# An antibody against an S-protein homolog, swap by swap

How does an antibody grip a surface that is both greasy and charged? That was the problem posed by this site on an S-protein homolog from Lamiales. Its strands displayed aromatic rings among polar side chains, and its loops were rich in acids. Covering such a surface strips away water, and each polar group that is buried needs a new partner.

The target sequence: MYSANTSWSVFLFTVNLFVLPLLARASGIGIFQTYEVYIFNNFDNNANELIVHCKSADDDLGDHFLDQDGNWHWKFRVNFFRSTLFFCHVQWGGMETSFTVFDTDYISYKCEDTSTCFWSVRNDGIYFSCDNENYVKRYIWP

The starting antibody Fv: VH: EVTLKESGPALVKPTQTLTLTCTFSGFSLTSSSEQIGWIRQPPGKALEWLANIDGNNDKYYNPSLKNRLTISKDTSKNQVVLTMTNMDPVDTATYYCARQVSFVYDVWGQGTMVTVSS VL: DIQMTQSPSSLSASVGDRVTITCLASEDIFRFLAWYQQKPGKAPKLLIYAADKLESGVPSRFSGSGSGTDYTLTISSLQPEDFATYYCQQNRNNVVTFGGGTKVEIK

A model of the two together, with the target as the first chain:
Amino acid sequence: MYSANTSWSVFLFTVNLFVLPLLARASGIGIFQTYEVYIFNNFDNNANELIVHCKSADDDLGDHFLDQDGNWHWKFRVNFFRSTLFFCHVQWGGMETSFTVFDTDYISYKCEDTSTCFWSVRNDGIYFSCDNENYVKRYIWP
Amino acid sequence: EVTLKESGPALVKPTQTLTLTCTFSGFSLTSSSEQIGWIRQPPGKALEWLANIDGNNDKYYNPSLKNRLTISKDTSKNQVVLTMTNMDPVDTATYYCARQVSFVYDVWGQGTMVTVSS
Amino acid sequence: DIQMTQSPSSLSASVGDRVTITCLASEDIFRFLAWYQQKPGKAPKLLIYAADKLESGVPSRFSGSGSGTDYTLTISSLQPEDFATYYCQQNRNNVVTFGGGTKVEIK
């Protein structure tokens, strides 16, 4: 299936006209949710800048250059009816990789409780957290 | 050594536009991990953030003042400029520029006092 | 906007006292919290970043703690040079807010 289906269109039309206006003002669980994603340079030295380039199907967020312990972050809205997927390419000197930073189709990538995802890029891998306190290694360098 | 210095008028009349310049040295403001911000402090009052600009030219404004503020940079001159329109006596304050790294302002200018009165 | 409620607004203490200052954020700020010291006529000076990390050159009697919405600055044994005004600052989302400040005065 390669396009929005009729069920999606009918649901959105109904919610927009009759349900969404009434509920959206009172609910934090609305049809749209704002998320944030943070990328940190947590290498143990500043021999190189971390170069971060993230994109989705609709947005190319460009290059961002981070010194040690620096960060870059962005906000985006997630629609109930659409998948949202961001990939980032990261490079630190001769080390580079690409990885998924956010994916609405996988619960482990969307941090529903905090609406905020944190990625710590380190010497030994790339760590993930939903609260900037509890980190788990999600990726290793190739 | 990183330094920042504010310059601009000491006295502004109500309704006029304030233009402040932050001249910095010791870093290049070329990455999104470094920013310069403007913070003000009315006499005897708390600090209030105004605006930030990063090395990627992304700009962030205090939402309550954003219609009055414009921030820009000239990296060839190592300068950041803040413009604030429609000045009022309540805007009388010391205005600081400061470097932001890792979400915090680690180096501050000495501040410049701006008085708004007729 | 994320509001920062800082308490107390002022306190009196003696040299050697343990001093505790608190900041309460209106929503989770994920430990994106800094503490500043400001003396009269001077620019603020960074003490603590990332809620609990000491800036270089800051004495170890200063410590920070907290997570979520509740954060604390502690001075374990107050010294004469510590009489100043202290501010917390959050920067979770590129919209910076400061607490109202706490003036620490000599008793």

Residues were numbered sequentially along each chain, not by an antibody convention. All structures and binding effects here came from computation, not experiment. Each step was made on the best design so far, the template, and compared with it.

## 1. Light-chain R92L

R92L, in CDR-L3, ranked far worse than the template. The arginine had formed a salt bridge with target E36 and a hydrogen bond to T116, while its backbone bonded to Y38. The leucine variant could not be placed reliably on the target. Leucine offers neither charge nor side-chain hydrogen bonds, so losing those polar links was the likely cost.

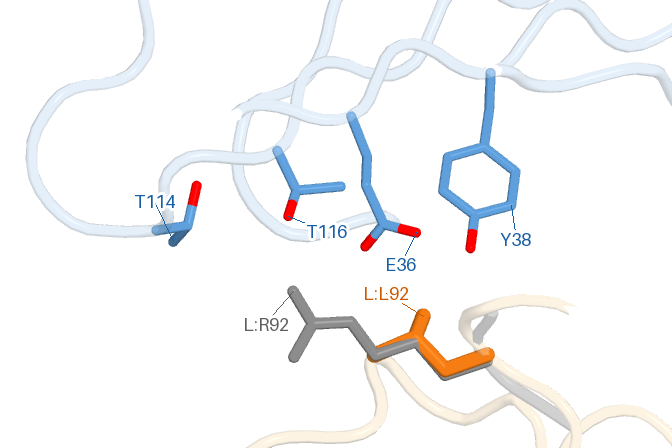
Light-chain R92L laid onto the template's pose, with the old side chain gray, the new one orange, and target E36, Y38, T114 and T116 blue. Throughout, dashed lines are the polar contacts of just the one model drawn; some don't hold up in repeat predictions, and the text doesn't count them.

## 2. Light-chain R31L

The CDR-L1 swap R31L was predicted to impair binding severely. This arginine had only grazed target N132 and E133, and no trustworthy pose emerged without it. Such faint contacts did not explain so large a loss, although a positive charge near an acidic loop may have helped from a distance.

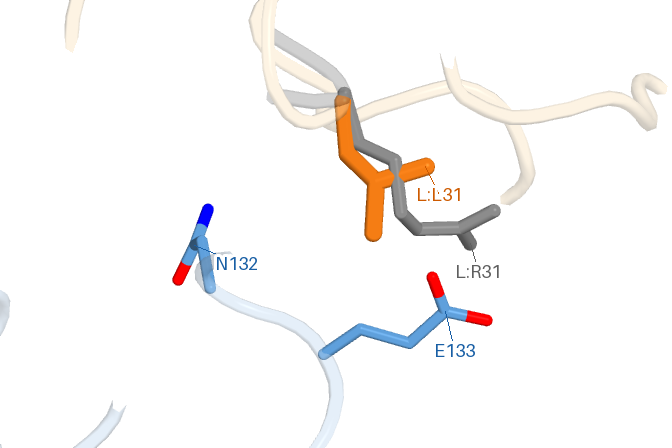
Light-chain R31L overlaid on the template's pose, beside target N132 and E133.

## 3. Heavy-chain S33W

With S33W in CDR-H1, the design underperformed badly in silico. The serine had rested against target L66, whereas the variant's position was uncertain. Tryptophan is the largest side chain, and it probably found no room where a serine had fitted.

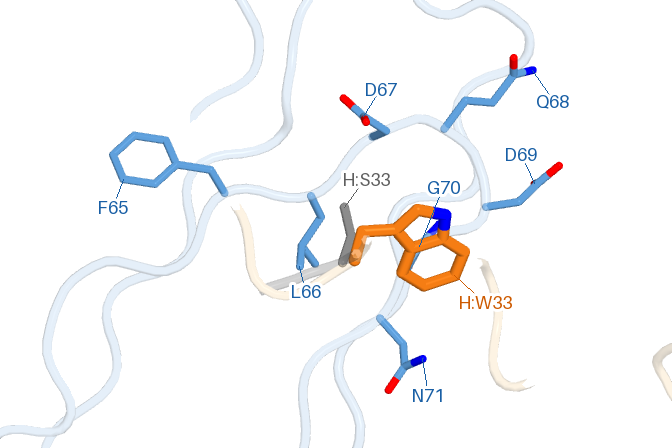
Heavy-chain S33W on the template's pose, with the target stretch from F65 to N71.

## 4. Light-chain N94Q

N94Q, in CDR-L3, ranked far worse. The asparagine had hydrogen-bonded to target H73, and the glutamine variant gave no dependable complex. Glutamine carries the same amide one methylene further out, which suggested that reach mattered here as well as the chemical group.

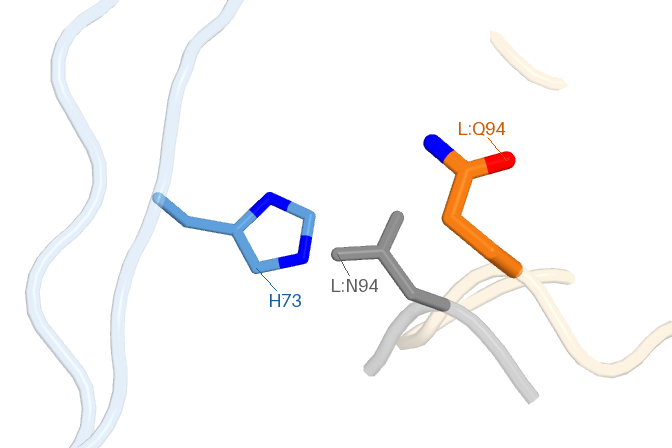
Light-chain N94Q next to target H73.

## 5. Light-chain F30R

A large loss of binding was predicted for F30R in CDR-L1. The phenylalanine had lain against target T114, T116, F118 and D131, with a backbone hydrogen bond to N132. With arginine, the binding mode was unresolved. Even with an aspartate nearby, a flexible cation was apparently a poor substitute for a flat, nonpolar ring.

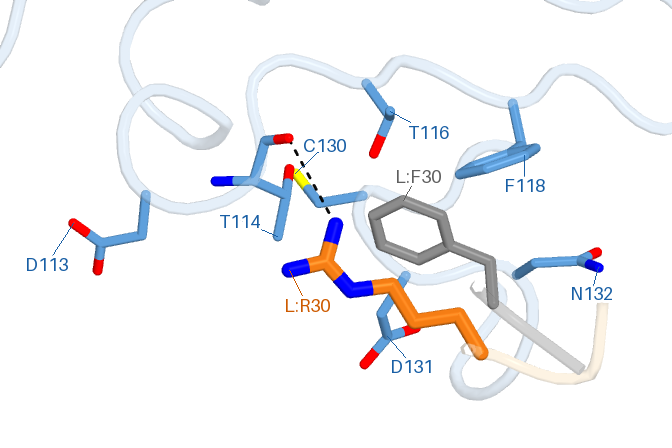
Light-chain F30R among target T114, T116, F118, D131 and N132.

## 6. Light-chain N93D

The CDR-L3 swap N93D underperformed the template in silico. The asparagine had made only glancing contact with target E36, Y38, H73 and K75, and the variant had no reliable pose. Aspartate keeps roughly the same shape, so it would have relieved no crowding while perhaps adding repulsion from target E36.

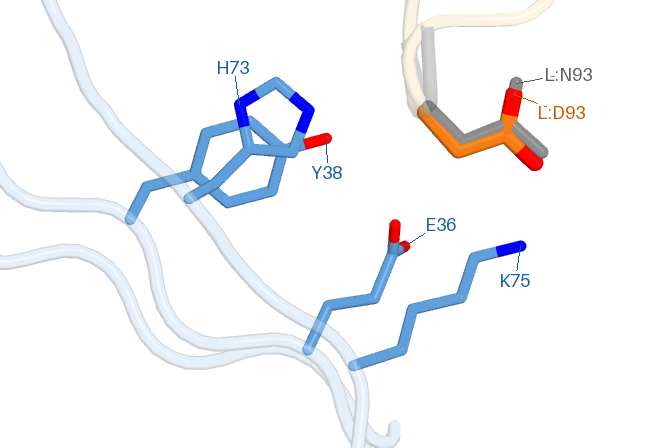
Light-chain N93D superimposed on the template's pose, near target E36, Y38, H73 and K75.

## 7. Heavy-chain S32Y

S32Y, in CDR-H1, was predicted to impair binding greatly. The serine had made a hydrogen bond to target H64, and how the tyrosine variant would sit remained unclear. Tyrosine also has a hydroxyl, but at the far end of a bulky ring, where it probably could not serve the same partner.

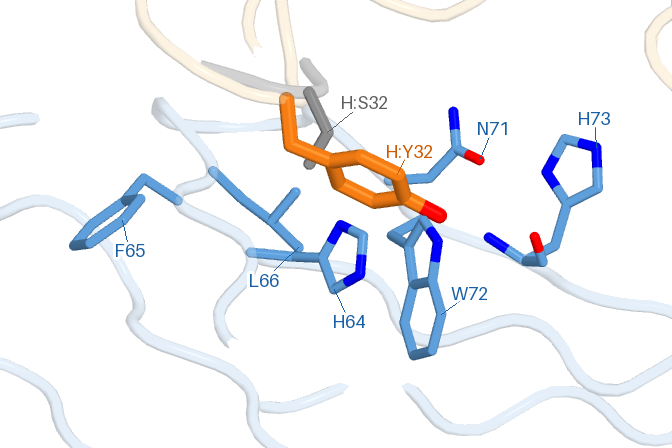
Heavy-chain S32Y laid onto the template's pose, with target H64, F65, L66, N71, W72 and H73.

## 8. Light-chain F30E

The design carrying F30E ranked far worse. The ring that had covered the patch around target T116 and F118 was gone, and no convincing pose remained. Glutamate may have been repelled by target D131, but since both charges had now fared badly here, lost nonpolar packing was the simpler inference.

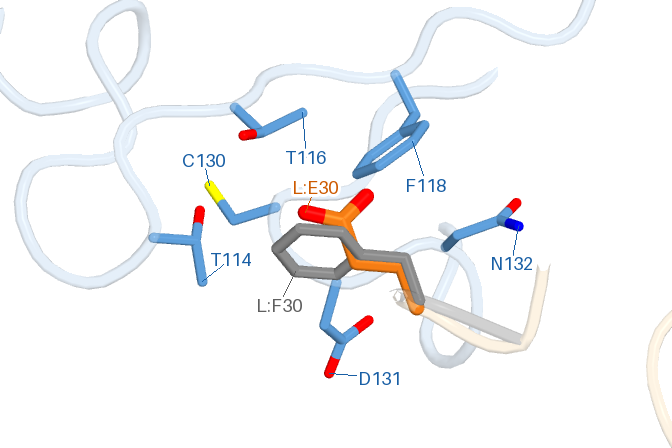
Light-chain F30E on the template's pose, facing target T114, T116, F118, D131 and N132.

## 9. Heavy-chain N56L

In CDR-H2, N56L underperformed in silico by a wide margin. The asparagine had merely brushed target H64, and the variant could not be positioned with confidence. The contacts left this result unexplained. The starting design remained the template.

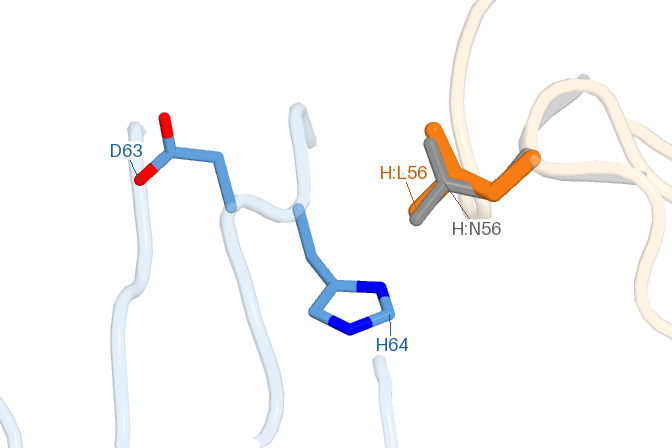
Heavy-chain N56L overlaid on the template's pose, near target D63 and H64.

## 10. Heavy-chain E34R

E34R, in CDR-H1, was predicted to improve binding. The glutamate had held its negative charge close to that of target D67. Arginine instead lay against the aspartate and formed a salt bridge with it, so one swap plausibly turned repulsion into attraction. It was carried into the template.

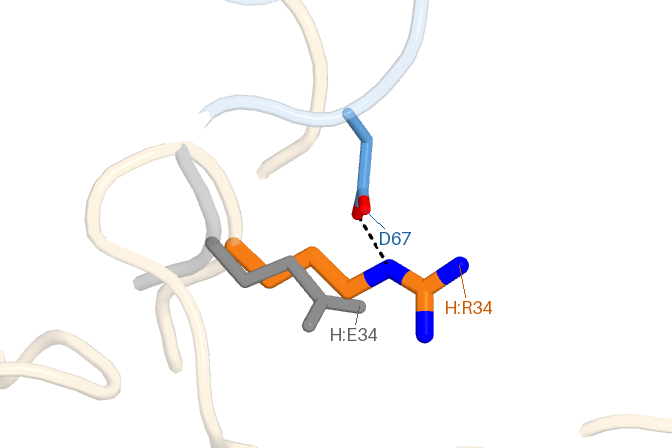
Heavy-chain E34R beside target D67.

## 11. Light-chain N93G

N93G ranked far better and joined the template. Where asparagine had hardly met the target, glycine made backbone hydrogen bonds to target Y38 and H73. Elsewhere, light-chain R31 gained a salt bridge with target E133, and light-chain R92 lost its backbone bond to target Y38.

How could removing a side chain add interactions? Glycine takes little space and permits unusual backbone angles, so it probably let the loop settle against the strands in a way that neither asparagine nor aspartate allowed.

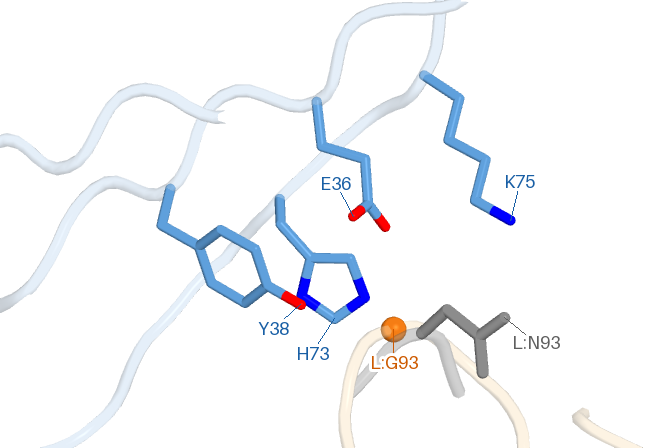
Light-chain N93G with target E36, Y38, H73 and K75.

## 12. Heavy-chain V101F + light-chain F32L

Together, heavy-chain V101F + light-chain F32L outperformed the template in silico, and both were kept. In CDR-H3, the valine had made no lasting contact, whereas phenylalanine reached target D67, D69 and G70. In CDR-L1, the old phenylalanine had touched target Y38, F40 and F118, and leucine retained only Y38. Light-chain R31 also lost its salt bridge with target E133.

The new heavy-chain packing may have outweighed those losses, but neither swap was tried alone, so neither could be given the credit.

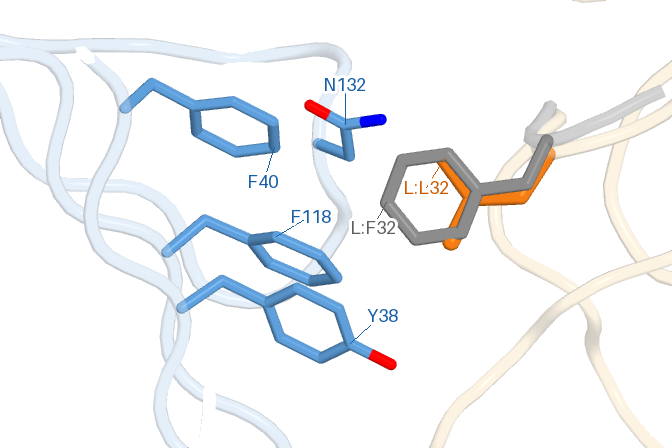
Light-chain F32L near target Y38, F40, F118 and N132.

## 13. Heavy-chain S31M

The CDR-H1 swap S31M ranked better and was carried forward. In the template, this serine had hydrogen-bonded to target D67. Methionine gave up that bond and nestled against target E49, F65 and D67. Its long, flexible side chain probably gained more by covering surface than the serine had from a bond that water could also supply.

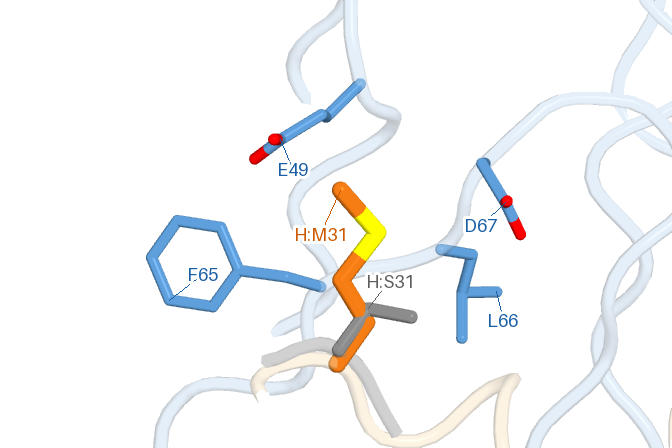
Heavy-chain S31M among target E49, F65, L66 and D67.

## 14. Light-chain L32S

L32S was predicted to impair binding sharply, so leucine stayed. The leucine had leaned on target Y38, while serine held no steady contact with the target. Phenylalanine and leucine had both reached that tyrosine, which suggested that the position needed nonpolar bulk, though not necessarily a ring.

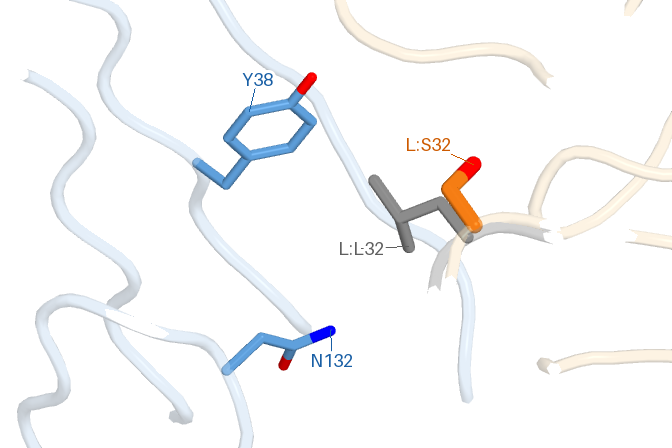
Light-chain L32S with target Y38 and N132.

## 15. Light-chain F30T

F30T ranked worse and was not kept. Threonine preserved the packing against target F118 and D131 and the backbone bond to N132, but no longer covered T114 and T116. Light-chain R92 traded its hydrogen bond to target T116 for packing there and bonded to the backbone of target T114, while light-chain G93 gained a backbone bond to target E36. These adjustments apparently fell short of replacing the ring, although a small neutral residue cost less than either charged one had on the starting template.

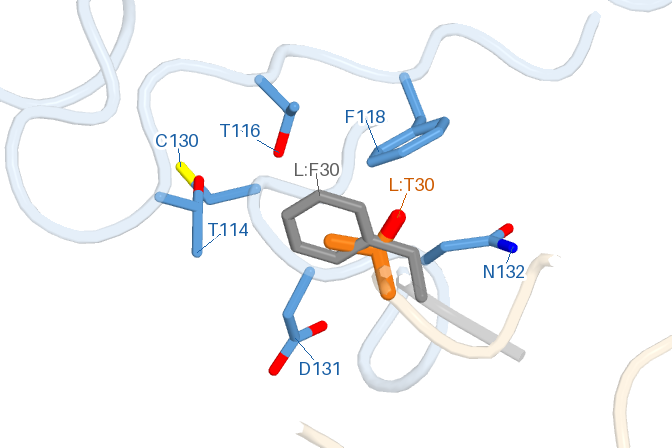
Light-chain F30T beside target T114, T116, F118, D131 and N132.

## The best design and what the target favored

The overall best was the design from step 13, which ranked far better than the start and had a confidently predicted interface. It carried heavy-chain S31M + E34R + V101F and light-chain F32L + N93G.

Its sequence: VH: EVTLKESGPALVKPTQTLTLTCTFSGFSLTMSSRQIGWIRQPPGKALEWLANIDGNNDKYYNPSLKNRLTISKDTSKNQVVLTMTNMDPVDTATYYCARQFSFVYDVWGQGTMVTVSS VL: DIQMTQSPSSLSASVGDRVTITCLASEDIFRLLAWYQQKPGKAPKLLIYAADKLESGVPSRFSGSGSGTDYTLTISSLQPEDFATYYCQQNRGNVVTFGGGTKVEIK

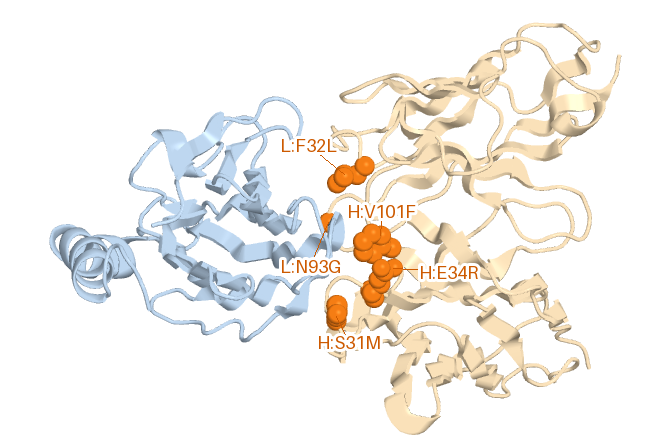
The whole final complex, with the target pale blue, the binder pale orange, and side chains that differ from the start as orange spheres.

On the heavy chain, the predictions favored a positive residue at 34, opposite target D67, a long nonpolar side chain at 31, and small polar ones at 32 and 33. Heavy-chain F101 covered the acidic loop, though it was tested only in a pair. Heavy-chain S102 bonded to the backbone of target D69, and heavy-chain F103 met target Y38, F40 and N71, but neither was varied.

On the light chain, they favored an aromatic ring at 30 and nonpolar bulk at 32, facing target F118 and Y38 respectively. They also preferred arginines at 31 and 92, near target E133 and E36, glycine at 93 for backbone hydrogen bonding, and the short amide of asparagine at 94 for target H73.

The predictions argued against large rings at heavy-chain 32 and 33, an acid at heavy-chain 34, and leucine at heavy-chain 56. On the light chain, the things to avoid were a charge at 30, serine at 32, an acid at 93, a longer amide at 94, and leucine in place of either arginine.